Designing a minibinder against a SnoaL-like domain-containing protein

The site on this target, a SnoaL-like domain-containing protein, posed a problem of mixed chemistry. Aromatic and aliphatic side chains lay among charged ones across its strands, bordered by glycine-containing loops and a helix. A helical binder of 66 residues had to cover the greasy surface while accommodating the polar groups around it.

Target sequence: MDALVDGHYRAEESGDLEAIVDGFTADAQHDVVGRPGDALHGGDQIAGFYRALFEEMRIDRFEPVRRWYGDDHVVDESILHATANGHPFGLEGRGRPVRSRFLHIFDFTDGLISRESAWIDLAAIQQQLSD

Starting binder sequence: MDFESLTREELLALYRESQEIEREALDIVRDDRDLSADEIAALFYEASEKGFQYQFYYWERYQALR

Here is the predicted structure of the unmutated complex.
């Protein structure tokens, strides 16, 4: 489980869309909790999400904090370090660094990620970008 | 809930409430070192159902109604 989670974070940190999608099952779900609409399904939708995300910010590092292990899932607490190159959440980034506490829940099927659920500290990002 | 009828003030209040729900869940994780992965997952999925699942909508709609 650690290798899959760590590999997924390394792929996000490198901006490698193909590597990101390759870590998921073919019909995997991806859900940033709080976002309107249904969870994303499958590699094409997941790649589209990350392509759009990378236009707004660069993921510099997921700093580890704590991790908990279930039978078929991992809960990971980390701190995102990103560079806001666009206008994330409608706020002008101006190339500024942001950091936000993240909680992820990864579900696994057949040695791949079958669902990623993410909770972000949006208030922290807003405070850092609101001037 | 009828999201289209919410006023700007109601959206801001709901957004702030969604932040409190998230903070309460994070505080529980910070303060209780004996939680299992299953318990933390249940905690955060429950927080989502209380209203956290609409946090970005409240924020984006609040911004649009300026």
């Amino acid at each position: 489980m650690d290798a899959l989670v760590d590999g997924h974070y390394r792929a996000e940190e490198s901006g490698d869309l193909e590597a990101i999608v390759d870590g998921f099952t073919a019909d995997a779900q991806h859900d940033v909790v709080g976002r309107p609409g249904d969870a994303l399904h499958g590699g094409d939708q997941i790649a589209g999400f990350y392509r759009a995300l990378f236009e707004e910010m660069r993921i510099d590092r997921f700093e580890p904090v704590r991790r908990w292990y279930g039978d078929d899932h991992v809960v990971d607490e980390s701190i995102l370090h990103a560079t806001a190159n666009g206008h994330p959440f409608g706020l002008e980034g101006r190339g500024r660094p942001v950091r936000s506490r993240f909680l992820h829940i990864f579900d696994f099927t057949d040695g791949l990620i079958s669902r990623e659920s993410a909770w972000i500290d949006l208030a922290a990002i807003q405070q850092q970008l609101s001037d | 809930m009828d999201f289209e009828s919410l006023t700007r003030e109601e959206l801001l209040a709901l957004y702030r409430e969604s932040q409190e729900i998230e903070r309460e869940a994070l505080d529980i994780v910070r303060d209780d070192r004996d939680l299992s992965a299953d318990e933390i997952a249940a905690l955060f999925y429950e927080a989502s159902e209380k209203g956290f699942q609409y946090q970005f909508y409240y924020w984006e709609r609040y911004q649009a109604l300026r």

All structures and effects on binding here were computed predictions, presumably reasonable but never measured. Each round mutated the running best, which at first was the starting design. Target residues are always labelled as such, and all others belong to the binder.

Round 1. For binding to the target, D38E with Y57T was predicted to be inconsequential. Asp38 in helix 2 had hydrogen-bonded to target His73, whereas the longer glutamate simply rested against it. Position 57 in helix 3 only grazed target Gly34 and Pro36, whether it was tyrosine or threonine. Neither mutation was kept.

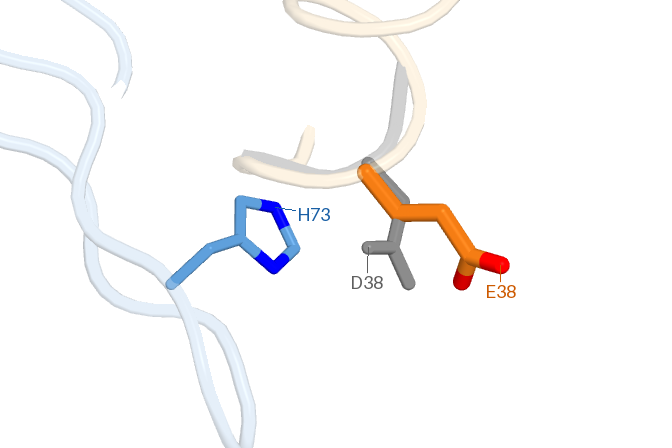
D38E beside target His73, with the old side chain in gray, the new one in orange and the target in blue. The close-ups each come from a single predicted structure, whose polar contacts are dashed; a bond that most other predictions lack is treated as absent in the text.

Round 2. Binding was evaluated for Y15F, which neither helped nor hurt in the prediction. Without its hydroxyl, this helix 1 ring lost a hydrogen bond to target Gln126 but still lay against target Leu122 and Gln126. Gln19 picked up a hydrogen bond to that same glutamine, perhaps compensating. Tyr15 stayed.

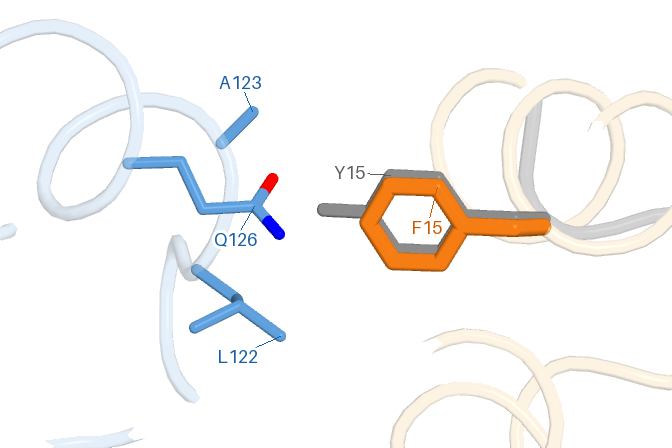
Y15F with target Leu122, Ala123 and Gln126.

Round 3. Relative to the running best, L26M with F52M was predicted to strongly favor complex formation. In helix 1, Met26 kept the leucine's contact with target Arg101 and added a backbone hydrogen bond to it. In helix 3, Met52 stayed against target Trp119 but gave up the phenylalanine's contact with target Val33. Elsewhere, backbone hydrogen bonds formed from Phe44 to target Trp119 and from Gln53 to target Arg35, and Tyr54 met target Pro36. Flexible methionines may have let the binder settle more closely, though neither could be credited alone. Both entered the running best.

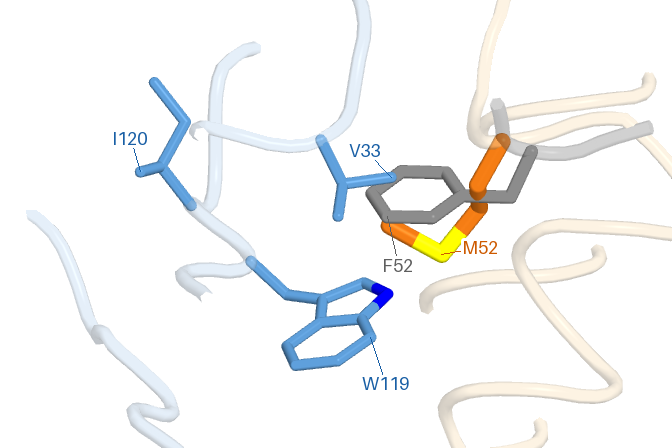
F52M with target Val33, Trp119 and Ile120.

Round 4. The mutation examined was E22I, and the predicted call was reduced binding. Glu22 in helix 1 had sat near the like charge of target Asp121, but had also hydrogen-bonded to its backbone. Isoleucine leaned on target Trp119 instead. Although Arg23 gained a salt bridge to target Asp121, Phe56 lost contact with target Val33 and Ile120. The glutamate's polar contact may have been worth its repulsion, and Glu22 was retained.

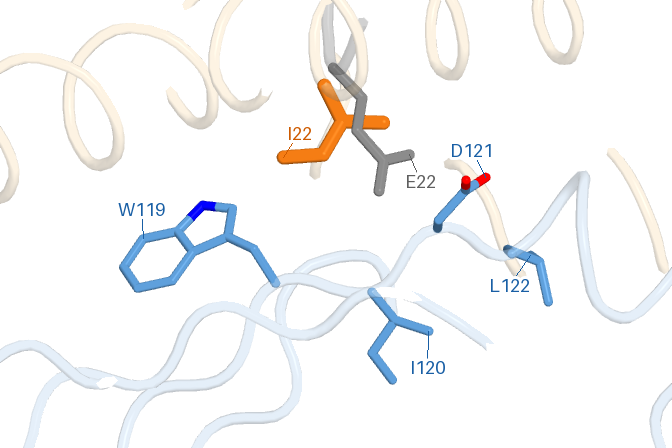
E22I with target Trp119, Ile120, Asp121 and Leu122.

Round 5. For M26S with W59V, the computed binding outlook was strongly negative. Met26 had engaged target Arg101, while Trp59 in helix 3 had covered target Leu91, Leu122 and Gln126 and hydrogen-bonded to the backbone of target Phe89. The mutant could not be placed reliably, so its contacts were unknown. Shrinking both side chains plausibly removed too much buried surface. The pair was dropped.

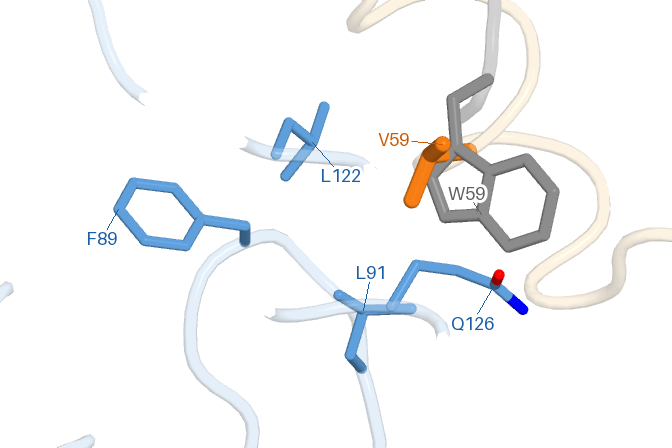
W59V with target Phe89, Leu91, Leu122 and Gln126.

Round 6. As far as predicted binding went, W59F with E60Q was detrimental. Phenylalanine covered much the same patch as tryptophan but had no ring NH to donate to the backbone of target Phe89. Glu60 had only brushed that residue, and Gln60 found no lasting partner. Backbone bonds to target Gly34 and Arg35 also disappeared. The missing donor was a plausible cause, though it was not isolated, and neither mutation was kept.

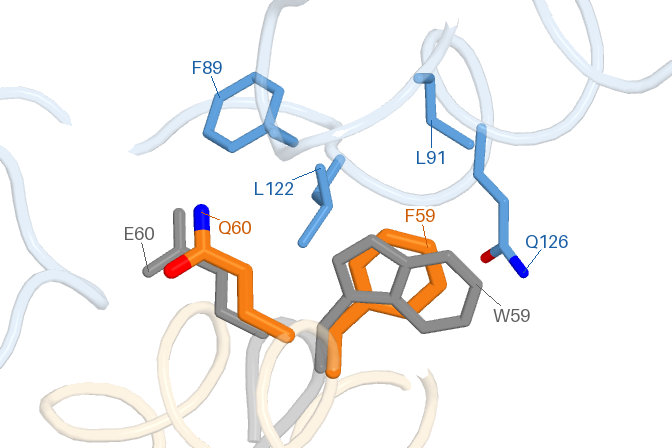
W59F and E60Q with target Phe89, Leu91, Leu122 and Gln126.

Round 7. For binding to the target, F44W was modelled as harmful. Both rings at this helix 2 position touched target Leu103 and Trp119, but the backbone hydrogen bond to target Trp119 was lost with tryptophan, and Gln55 left target Leu122. The larger ring may have held the binder away from the strands. Phe44 remained.

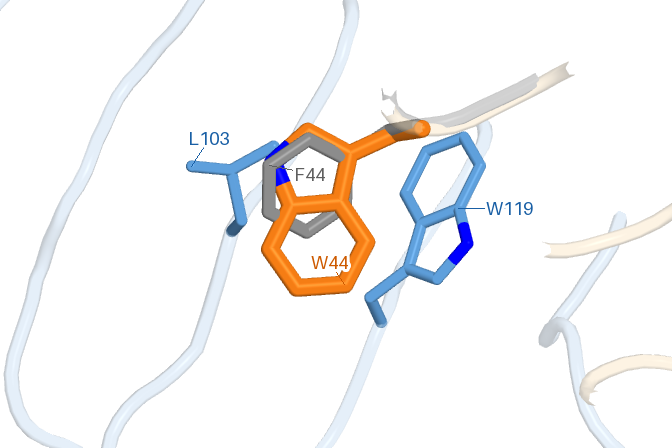
F44W with target Leu103 and Trp119.

Round 8. Binding was evaluated for Y45I, which was predicted to hurt it. Tyr45 in helix 2 had lain against target Ile105 and Trp119 and hydrogen-bonded to target Ser117. Isoleucine, shorter and without a hydroxyl, scarcely reached target Trp119, and several helix 3 contacts with the target's Gly34 to Pro36 loop lapsed. Both reach and a polar tip probably mattered, and the tyrosine was kept.

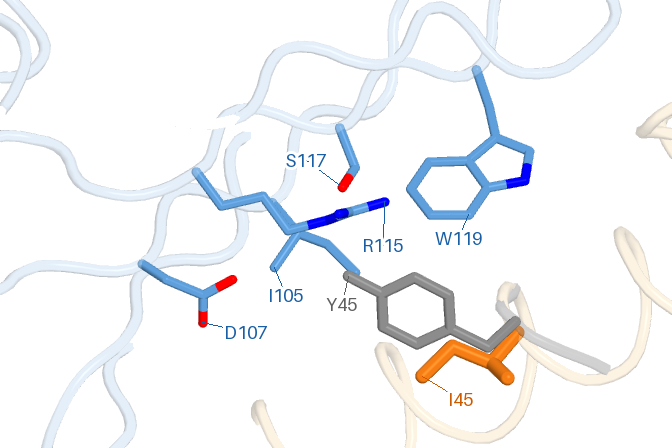
Y45I with target Ile105, Asp107, Arg115, Ser117 and Trp119.

Round 9. Relative to the running best, I40K seemed in the prediction to strongly disfavor complex formation. Like isoleucine, the lysine in helix 2 sat on target Trp68 and Val75, but it brought a charge to this nonpolar patch. The likely cost was stripping water from that charge, which a new salt bridge between Arg30 and target Glu77 apparently did not repay. Ile40 stayed.

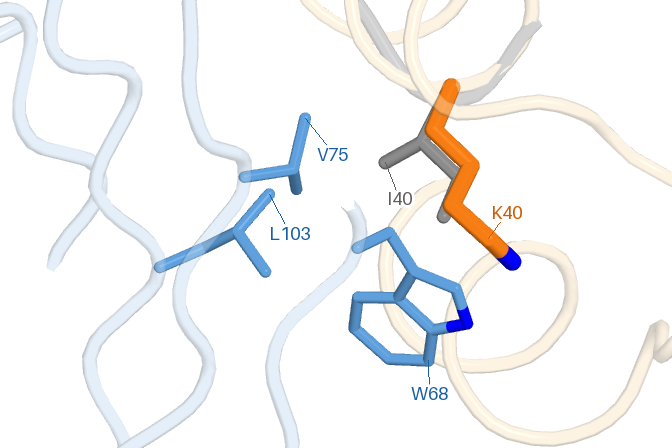
I40K with target Trp68, Val75 and Leu103.

Round 10. This round looked at D38Y, and the predicted call was greatly reduced binding. The aspartate's hydrogen bond to target His73 gave way to a glancing touch. Ala37 took up contact with that histidine, while helix 3 lost several contacts with the target's Gly34 loop. Since glutamate had been tolerated in round 1 without the hydrogen bond, ring bulk or lost charge seemed the likelier cause. The mutation was discarded.

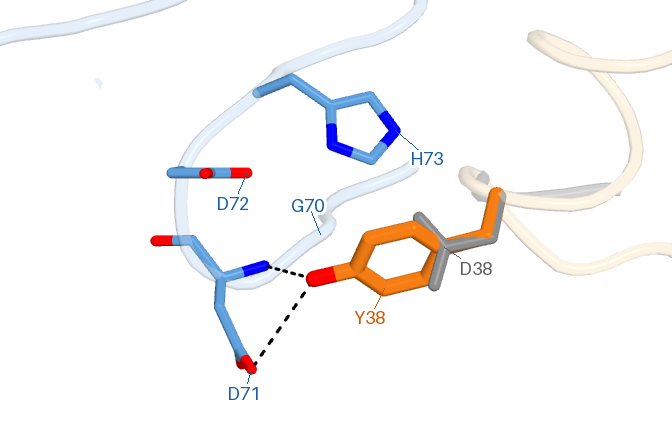
D38Y with target Gly70, Asp71, Asp72 and His73.

Round 11. The modelled binding outlook for Q53Y was negative. Gln53 in helix 3 had made a main-chain hydrogen bond with target Arg35, whereas tyrosine only skimmed target Val33, Gly34 and Arg35. Neighbouring Tyr54 and Gln55 also lost their hold on that loop, suggesting that a side chain could upset backbone pairing around it. Gln53 was retained.

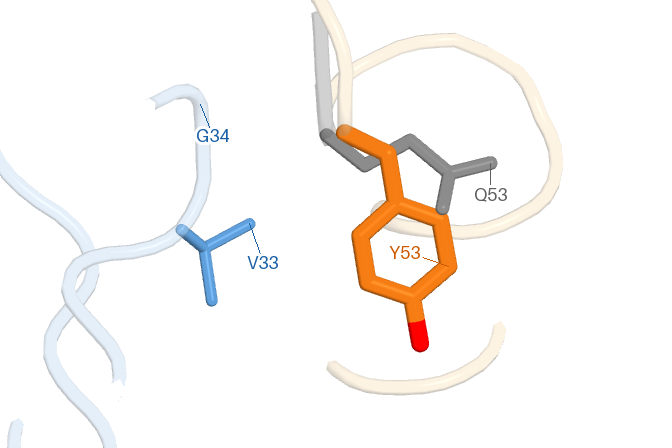
Q53Y with target Val33 and Gly34.

Round 12. As far as binding the target went, Q55H was expected to be detrimental. Histidine preserved this helix 3 position's contact with target Leu122 but not its main-chain hydrogen bond with target Gly34. Nearby contacts with target Val33, Arg35 and Pro36 went too. The stiffer ring perhaps fitted poorly beside the loop, and it was not adopted.

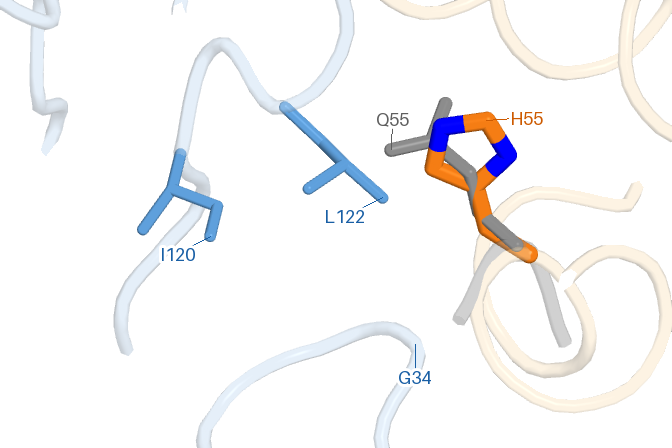
Q55H with target Gly34, Ile120 and Leu122.

Round 13. For binding to the target, F44M was computed to be inconsequential. Methionine reproduced the phenylalanine's contacts with target Leu103 and Trp119, including the backbone hydrogen bond. Met26 gained contact with target Leu103, while Tyr57 lost a backbone bond to target Gly34. Together with round 7, this suggested that hydrophobic fit mattered more here than aromaticity. The running best kept Phe44.

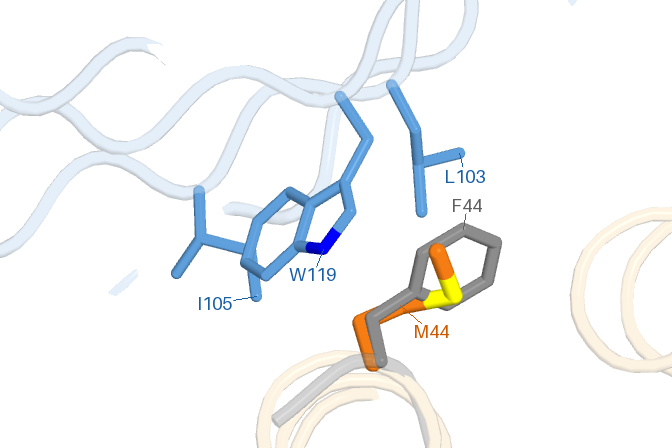
F44M with target Leu103, Ile105 and Trp119.

Round 14. Binding was evaluated for R30N, which was predicted to help. Arg30 in helix 1 had hovered at the edge of target Arg66 and Arg101, both also positive. Asparagine hydrogen-bonded to target Arg66, which lost its bond to the Val29 backbone. Gln19 also met target Ala123, and Glu60 met target Phe89. A neutral acceptor presumably suited this basic patch better than another cation. R30N was carried forward.

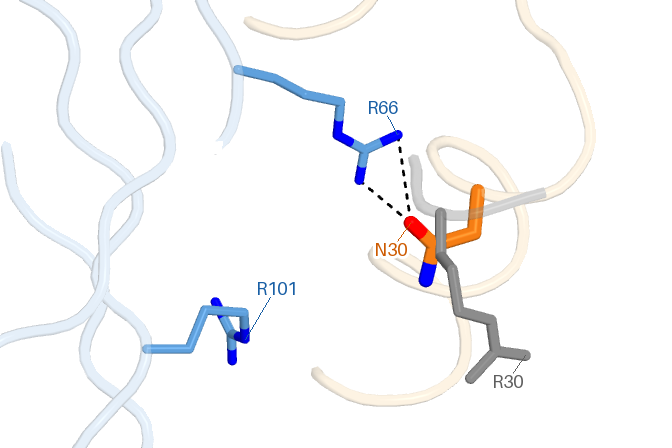
R30N with target Arg66 and Arg101.

Round 15. Relative to the running best, I40V with F44M was predicted to disfavor complex formation. Val40 still touched target Trp68 and Val75, and Met44 still engaged target Leu103 and Trp119, but the bond from Asn30 to target Arg66 was lost. F44M alone had been neutral, so suspicion fell on the smaller valine, although that earlier test preceded R30N. Both mutations were set aside.

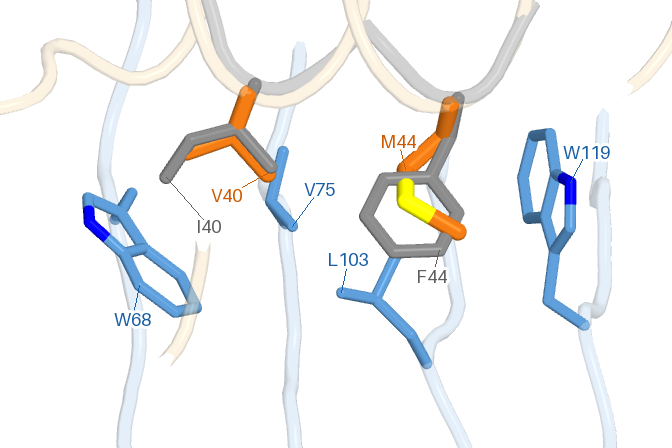
I40V and F44M with target Trp68, Val75, Leu103 and Trp119.

Round 16. A37L with F56N was examined, and the predicted call was sharply reduced binding. Ala37 in helix 2 had nestled against target Trp68 and Tyr69. Phe56 in helix 3 had spanned target Val32 through Arg35 as well as target Phe89, Ile120 and Leu122. No trustworthy arrangement emerged for the mutant. Crowding at 37, loss of the ring at 56, or both could have been responsible, and neither change was kept.

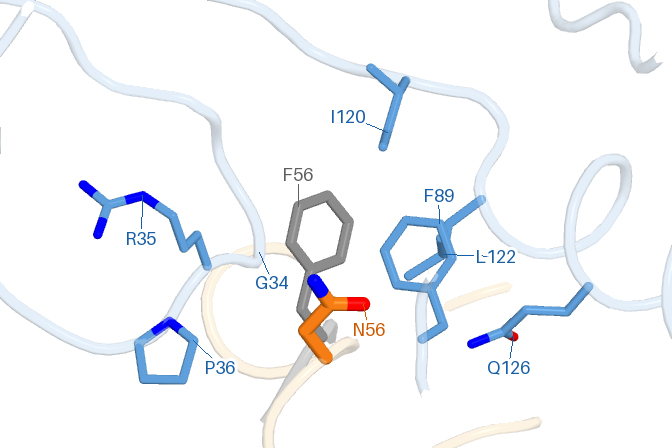
F56N with target Gly34, Arg35, Pro36, Phe89, Ile120, Leu122 and Gln126.

Round 17. For E22D with I40S, the predicted binding outlook was strongly negative. Asp22, like the glutamate, remained near the negative charge of target Asp121. Ser40 kept contact with target Val75 but lost target Trp68, and Tyr45 lost its hydrogen bond to target Ser117. A small polar residue on the greasy patch was a likely culprit, though E22D may have contributed. The pair was rejected.

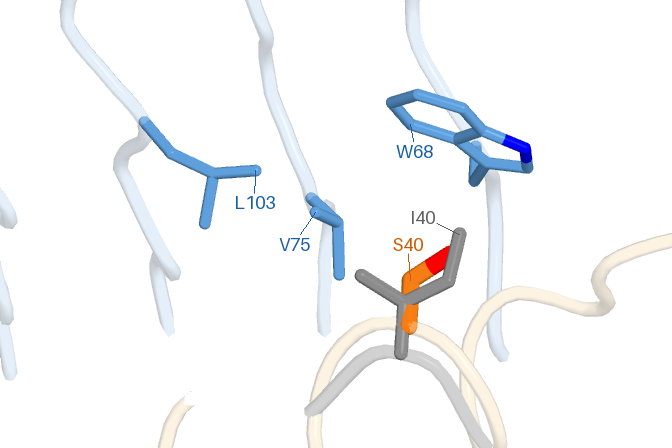
I40S with target Trp68, Val75 and Leu103.

Round 18. As far as modelled binding went, F56W was detrimental. Tryptophan retained most of the phenylalanine's partners and its main-chain bond with target Gly34, exchanging target Val33 for target Pro36. Meanwhile Gln53 and Tyr54 lost their contacts with target Arg35 and Pro36, as though the larger ring had pushed them off the loop. Phe56 stayed.

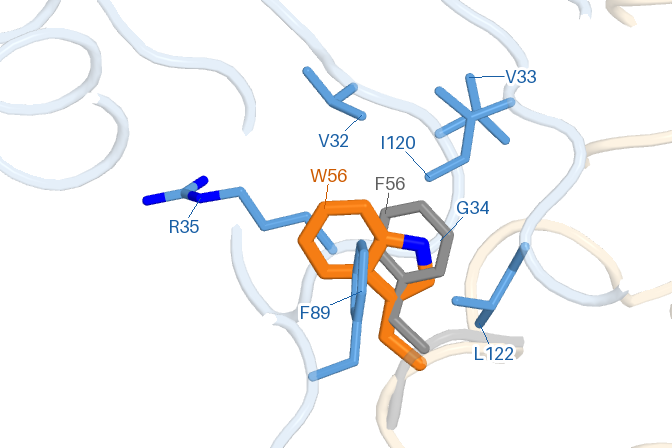
F56W with target Val32, Val33, Gly34, Arg35, Phe89, Ile120 and Leu122.

Round 19. For binding to the target, Q19N was predicted to be beneficial. The shorter amide in helix 1 rested on target Ala123 just as glutamine had, and Trp59 lost contact with target Leu122. These contacts did not explain the gain. Q19N joined the running best.

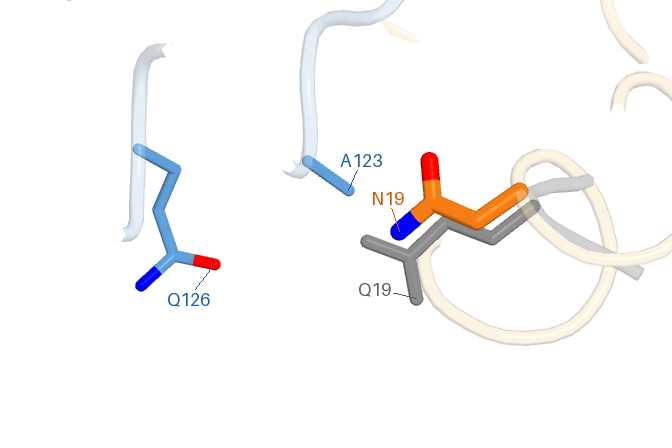
Q19N with target Ala123 and Gln126.

The best design overall carried Q19N, L26M, R30N and F52M. It was predicted to bind far better than the start, and its interface was modelled with confidence.

Final binder sequence: MDFESLTREELLALYRESNEIEREAMDIVNDDRDLSADEIAALFYEASEKGMQYQFYYWERYQALR

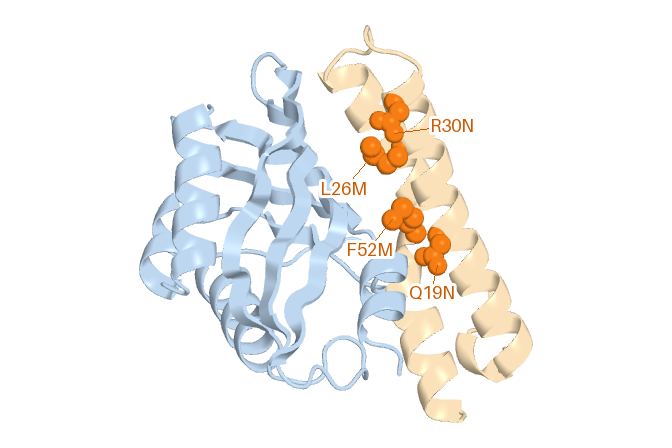
The final complex, with the target in pale blue, the binder in pale orange and the side chains that differed from the start as orange spheres.

Taken together, the predictions favored closely sized hydrophobic side chains on the target's strands. These were isoleucine at 40 against target Trp68 and Val75, and phenylalanine at 44 against target Leu103 and Trp119, where methionine was tolerated as a single change. Beside them, the predictions preferred tyrosine at 45, reaching target Ser117, and an acidic residue at 38 near target His73. In helix 3 they favored Phe56 between the target's loops, with glutamines at 53 and 55 preserving backbone pairing to target Arg35 and Gly34. Support for Trp59 and for the methionines at 26 and 52 came only from paired mutations. Along helix 1, the favored polar residues were Asn19, Glu22 and a neutral acceptor, Asn30, facing target Arg66.

The predictions disfavored larger rings at 44 and 56, new rings at 38, 53 and 55, isoleucine at 22 or 45, and lysine at 40. Pairs that shrank position 40 or 59 also fared worse. Many of these mutations loosened the modelled contacts with the target's Gly34 loop, even from a distance, so the favored designs covered the hydrophobic surface while keeping that backbone pairing largely intact.